Mutational analysis of a minibinder against a bacterial winged helix protein

The target was a bacterial winged helix DNA-binding protein, or possibly one domain of it. Its site was built mainly from helices and a proline-rich loop, with nonpolar side chains interspersed among charged ones. All structures and outcomes described here came from computational predictions assessed at the interface, and none was measured.

Target sequence: MVRRAPSTEVDAEYLHRLEDAKRASVAQLLFRCARRVDELAVATLELPPGAPRPRRAHTALFPHLDFEGRRLTDLASAVGVTKQAVGPLLDELEEMGVVERIPDPVDGRAKLVRFSAKGREALLHGLTHLKEVEARLAEGIGAKKMRALHDALLALDAHLDDLGA

Starting binder sequence: MNFDFLSESQKEHLVRSFGRFIGISYEDVEEVLRENAGKSAEEKLLALAEKQYGEDAEKKLKQELYMFQFIVKILLYL

The predicted pose of the binder on its target:
């Protein structure tokens, strides 16, 4: 007669080895810490509670927006979607006050999309808020470790650029 | 609104940033803060909203603070 192991019974040694391997992985720590720092930054920003998070469709646009302005067609190309797909997303962001359309000074018949004046003021606050979160983290882990982390991240980012990432 | 978990530095920064966000000049933000020295962050935010919106201040404060936080969250993805 073959003994059946219960499906809910888990090998404690396996779990310890898994946790050790995850903690030894720089990539796993990077993903985990990035998520947790983001959660901390959002949690300490919310006043009052319950402000919605941006939708994934909108967040795909954000890296491609700037303060000088981009034509709708250029923005669509940068994101890798059609003008028809990006237009409604920009309309929603403009209605929310995130972006604005301005006349293109080179070609007055075209429009540029950029962060609105209100968006620019919020950006300045957000960057300062992140610095405050980082300062509090540095108090906990020590300024030397925070500087070393910053240097390591810059080096990693530059190397990823070299690889074509 | 509950600001108890913010440091005094964070509260000071929030109040000034919000004043600029709703369109008040740097000079006028500082004047409102001087006139409301010693008051809570909530009271200072309301005073800024009163300067900008008059009788609609309480309604507008909630709406604008909500929008301010939403836009700042967007910037975490830049």

The 78-residue minibinder began without a reliably predicted binding mode. Each candidate was compared with its parent, the best design at that point. Residues belong to the binder unless assigned to the target.

The first candidate, Y66L with Y77R in helix 4, was predicted to be neutral. Neither it nor the parent could be placed on the target with confidence, so there were no contacts to compare and the starting design was kept.

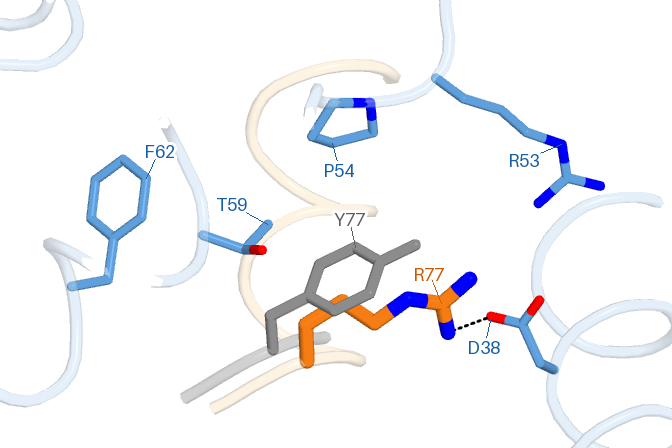
Y77R is shown with the old side chain in gray, the new one in orange, and target D38, R53, P54, T59 and F62 in blue. In every panel, a dashed line is a polar contact in that particular model; a bond that most other predictions lack is treated as absent in the text.

Pairing F5Y in the N-terminal loop with I71F in helix 4 was computed to be favorable. A defined complex emerged, with Y5 against target T44 and F71 against target V98, G119 and A122. Small residues such as glycine and alanine may leave room for an aromatic ring, although the effects of the two mutations were not separated. This candidate became the parent.

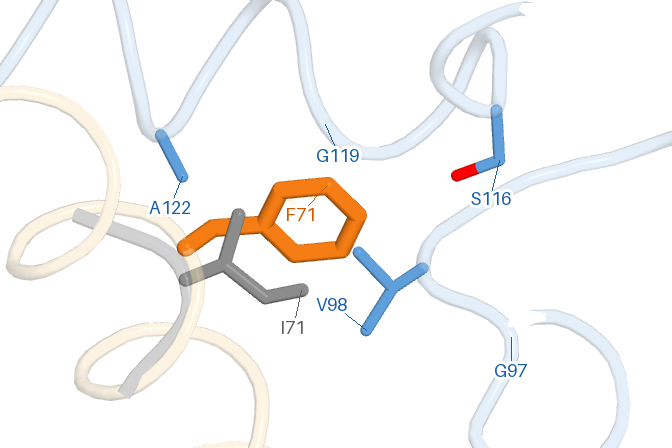
I71F is shown beside target V98, G119 and A122.

K62E, Y66V and V72F, all in helix 4, gave a predicted loss. In the parent, K62 had no consistent partner, Y66 lay along target loop residues P48, G50, A51 and P52, and V72 touched target L45, A122 and G126. The candidate's placement was uncertain, leaving the cause unresolved.

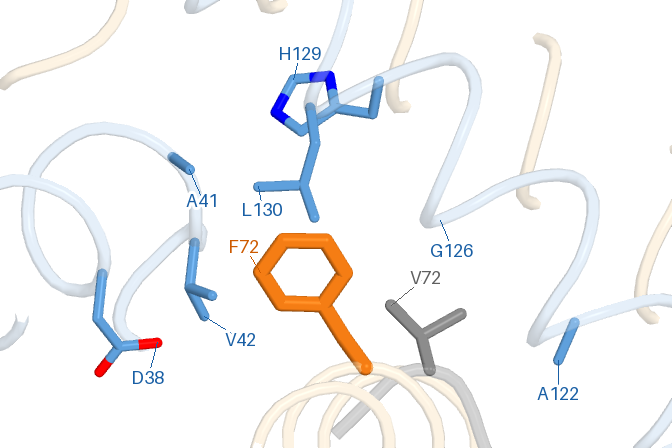
V72F is shown with target A41, V42, G126 and L130.

The combination of F3L, Y5F and Y66F was strongly disfavored by the calculation. F3 had rested on target L47, Y5 on target T44 and Y66 on the target's proline-rich loop. Although the mutations only removed two hydroxyls and exchanged one ring for a branched chain, no dependable binding mode remained.

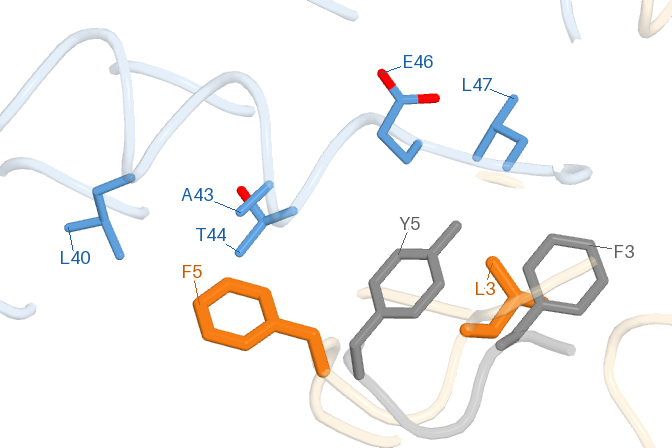
Y5F and F3L are overlaid on the parent's pose near target T44, E46 and L47.

Y77Q alone was predicted to be deleterious. The tyrosine, at the end of helix 4, had lain against target T59 and F62, and with glutamine the complex became poorly defined. A long, flexible polar side chain may be a poor match for that partly nonpolar surface.

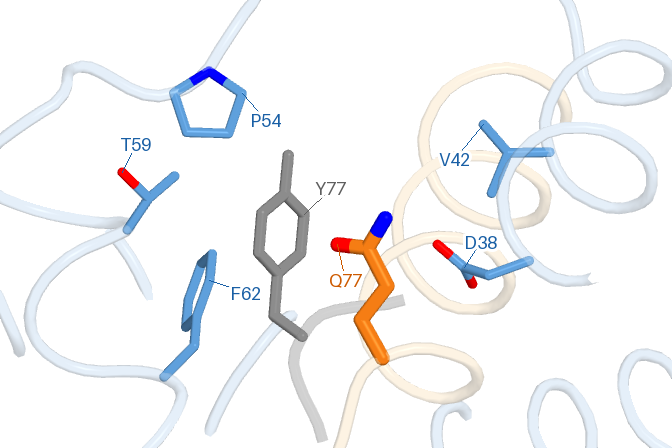
Y77Q is shown near target P54, T59 and F62.

E64N with the reversion F71I, both in helix 4, produced a large predicted loss. The pair removed the charge behind a salt bridge to target K118 and the ring that covered target V98, G119 and A122. Either change could explain why the binder no longer docked reliably.

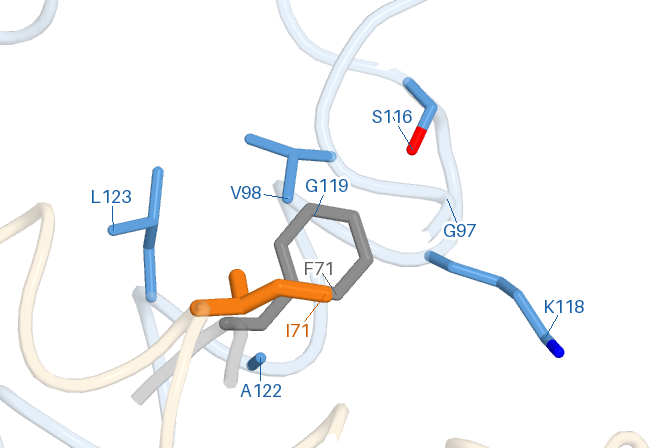
F71I is shown with target V98, K118, G119 and A122.

Y5L in the N-terminal loop, together with F21E in helix 1, was computed to be highly unfavorable. Y5 had contacted target T44, and F21 had contacted target K118 and A122. Partly burying a carboxylate may have been costly, but the candidate yielded no trustworthy complex in which to check this.

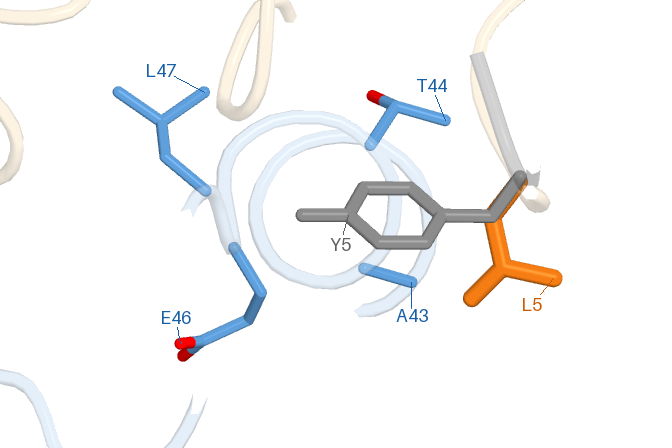
Y5L is superimposed on the parent's pose beside target A43, T44 and E46.

A candidate carrying Y5F, Y66F and Q69I was disfavored by the calculation. Q69, in helix 4, had lain against target E46, L47 and A51 and hydrogen-bonded to the backbone of target L47, which an isoleucine side chain cannot do. All three mutations stripped polar groups from residues on or near the target loop, but with the binding mode in doubt, none could be singled out.

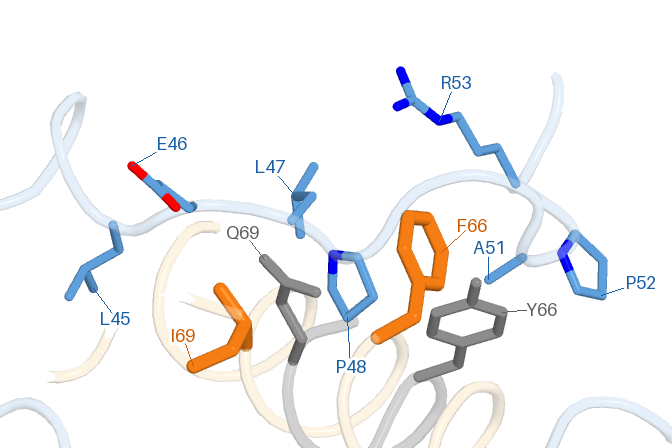
Y66F and Q69I are shown along target E46, L47, P48, A51 and P52.

F21M, F68S and V72F together gave a predicted gain. M21 lay against target E121, A122 and H125, whereas F21 had met target K118 and A122. In helix 4, S68 only grazed target H125, giving up the packing of F68 on target A122 and H125. F72 kept the valine's contact with target G126 and reached target A41, V42 and L130. Shrinking residue 68 may have accommodated a larger ring one helical turn away, though no mutation was tested alone. All three were carried forward.

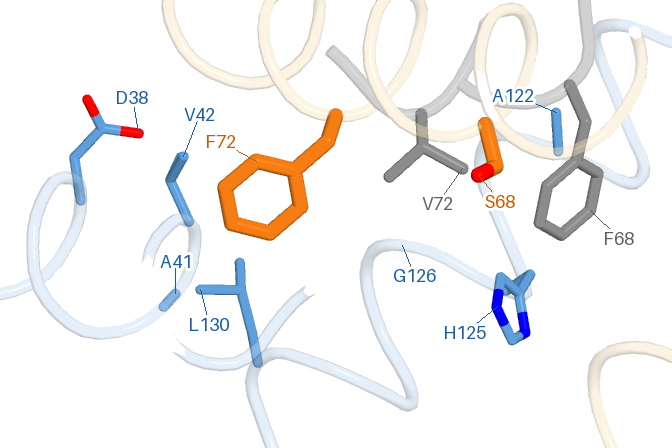
V72F and F68S are shown with target A41, V42, H125, G126 and L130.

Y66V on its own was predicted to be strongly beneficial. The tyrosine had stretched along the target loop and hydrogen-bonded to the backbone of target P49, while valine sat against target P52 and M96. Nearby, Q69 gained a hydrogen bond to the backbone of target P52 and packing against target R53, suggesting that the smaller side chain let helix and loop fit together better. This candidate became the parent. Since Y66V and V72F were now both accepted, their earlier loss may have reflected K62E or the different residues then at positions 21 and 68.

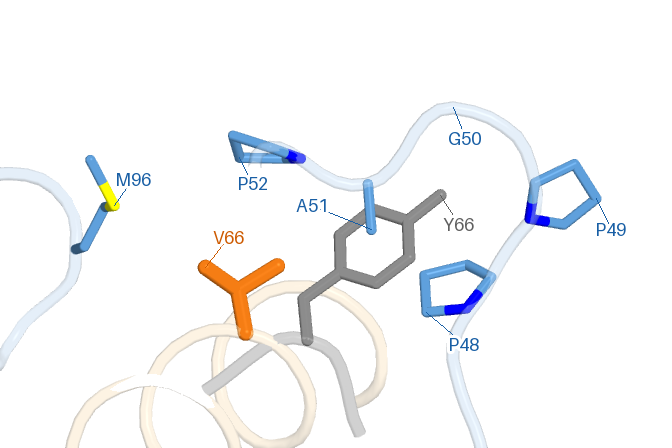
Y66V is shown with target P48, P49, P52 and M96.

M21Y, Q69I and F70M in combination were heavily disfavored by the calculation. Y21 kept the methionine's partners and added target K118. I69, however, touched only target L47, losing the glutamine's contacts with target L45, R53 and P54 and its hydrogen bond to the backbone of target P52. M70, its neighbor in helix 4, retained target P54, M96 and V98 and reached target F62, but no longer met target R53, H58 or L93. The thinner packing at these two adjacent positions was a plausible cause.

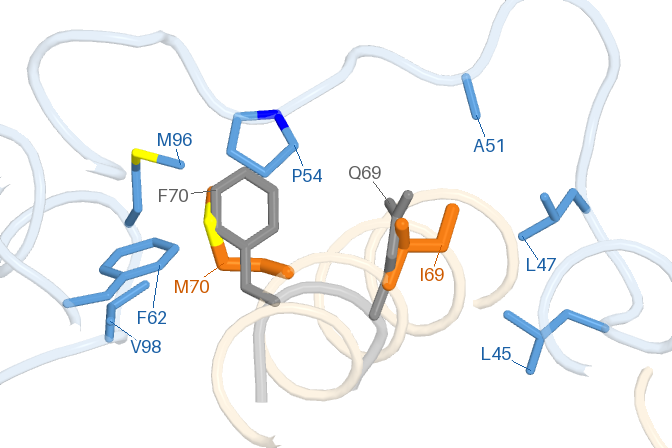
F70M and Q69I are shown with target L47, P54, F62, M96 and V98.

Y77R, now tested alone, gave a large predicted loss. The tyrosine had covered target T59, F62 and P63, and the arginine candidate could not be positioned with any certainty. As with glutamine, a long polar side chain, here also charged, probably suited this patch poorly. Its neutral showing in the first candidate had come in a design with no defined complex to lose.

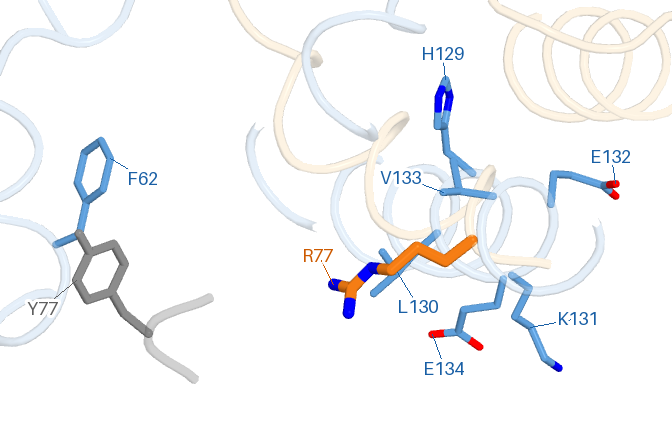
Y77R is overlaid on the parent's pose with target F62, H129, L130 and V133.

L75Y in helix 4 was computed to be highly unfavorable. Leucine had sat against target G126 and L127, whereas tyrosine contacted target L127 and L130, and at the other end of the binder F3 lost its contact with target E46. The longer, rigid side chain may not have fitted as closely against the target helix at G126, although these modest shifts did not fully explain the size of the loss.

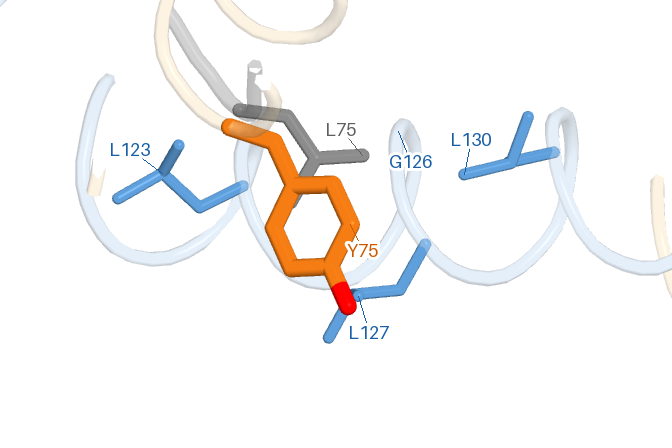
L75Y is shown beside target L123, G126, L127 and L130.

Combining Q69I with F71I was predicted to be deleterious. I69 preserved much of the glutamine's packing but lacked the hydrogen bond to the backbone of target P52. I71 still touched target V98, A122 and L123, yet fell short of target F115 and G119, which the ring had reached. New contacts from M67 and S68 apparently did not compensate. Every candidate containing Q69I had thus been disfavored, though always alongside other mutations.

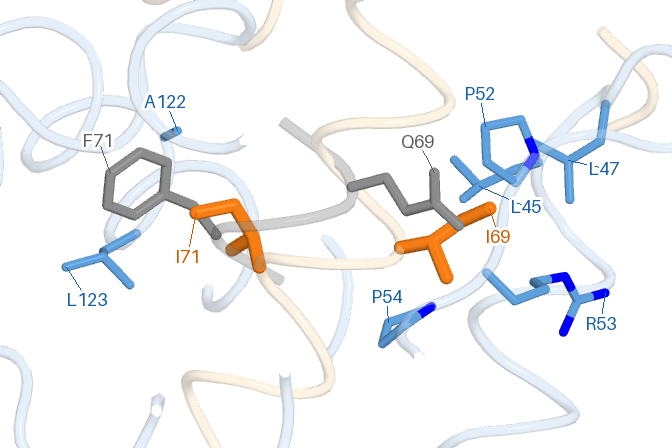
Q69I and F71I are shown with target L47, P52, R53, P54, A122 and L123.

Y77T was predicted to be neutral, and the parent was retained. Threonine merely brushed target F62, giving up the ring's packing across target T59, F62 and P63, while L76 picked up a contact with target L130. The ring therefore appeared dispensable in this parent. The losses with glutamine and arginine more likely arose from introducing a long polar side chain than from removing tyrosine.

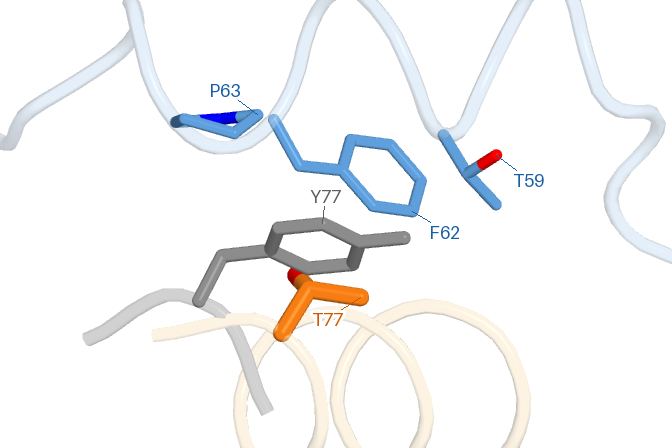
Y77T is shown near target T59, F62 and P63.

S17K in helix 1, with L65I and F71Y in helix 4, was strongly disfavored by the calculation. S17 had hydrogen-bonded to target H125, L65 had rested on target P48, and F71 had nestled among target V98, F115, G119, A122 and L123. A hydroxyl in that nonpolar pocket, or a long lysine in place of a short hydrogen-bonding serine, could have been disruptive. No reliable complex was obtained to distinguish among the three mutations.

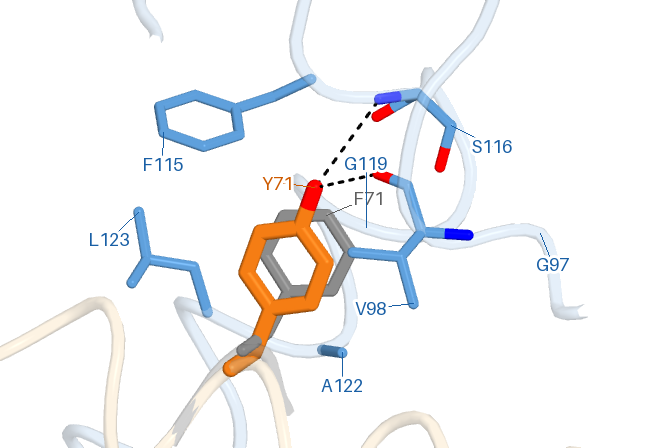
F71Y is shown among target V98, F115, G119, A122 and L123.

N2S in the N-terminal loop together with F70E resulted in a large predicted loss. N2 had made only glancing contact with target A43 and T44, whereas F70 had filled a pocket lined by target R53, P54, H58, L93, M96 and V98. The candidate had no well-defined binding mode. Placing a charge in that largely nonpolar pocket seemed the likelier cause, although F70E was not tested alone.

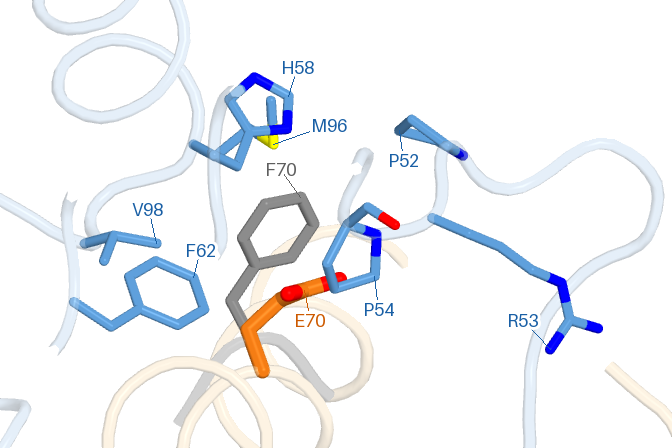
F70E is superimposed on the parent's pose with target R53, P54, H58, M96 and V98.

The best design overall was the candidate produced by the single Y66V mutation. It differed from the start by F5Y, F21M, Y66V, F68S, I71F and V72F, was computed to be far more favorable, and had a confidently predicted interface.

Final binder sequence: MNFDYLSESQKEHLVRSFGRMIGISYEDVEEVLRENAGKSAEEKLLALAEKQYGEDAEKKLKQELVMSQFFFKILLYL

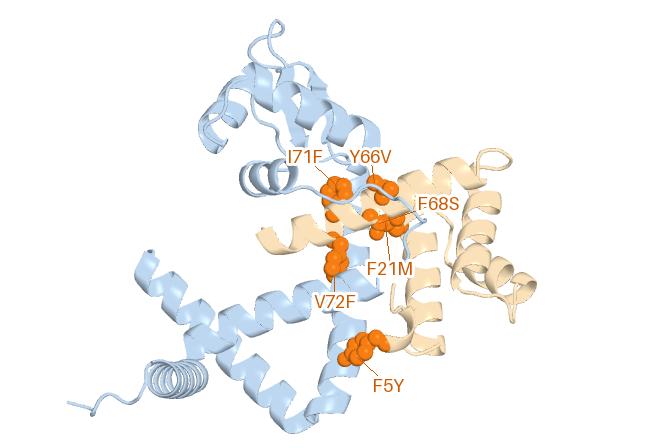
The final complex is shown with the target in pale blue, the binder in pale orange, and the side chains that differ from the start as orange spheres.

Taken together, the predictions favored a binder that laid one largely hydrophobic helix across the site. Phenylalanines formed its center, with F70 against target P54, L93 and M96, F71 against target V98, F115 and G119, and F72 against target A41, V42 and L130. F72 was accepted only alongside a small serine at 68 and methionine at 21. Beside the target's proline-rich loop, the calculation preferred a compact valine at 66 and appeared to favor a glutamine at 69 that could hydrogen-bond to the backbone. Leucine suited position 75, and either tyrosine or threonine served at 77.

Around this center, the favored design paired E64 with target K118 and K73 with target D38 in salt bridges. Helix 1 supplied hydrogen bonds from Q10 and H13 to target E132 and from S17 to target H125, while Y5 packed against target L40, T44 and R136 and hydrogen-bonded to the backbone of target L137. Single mutations argued against tyrosine at 66 or 75 and against long polar side chains at 77. Less directly, the combined mutations suggested avoiding smaller or more polar replacements at 70 and 71, isoleucine at 69, glutamate at 21 or 62, and the loss of Y5 or E64.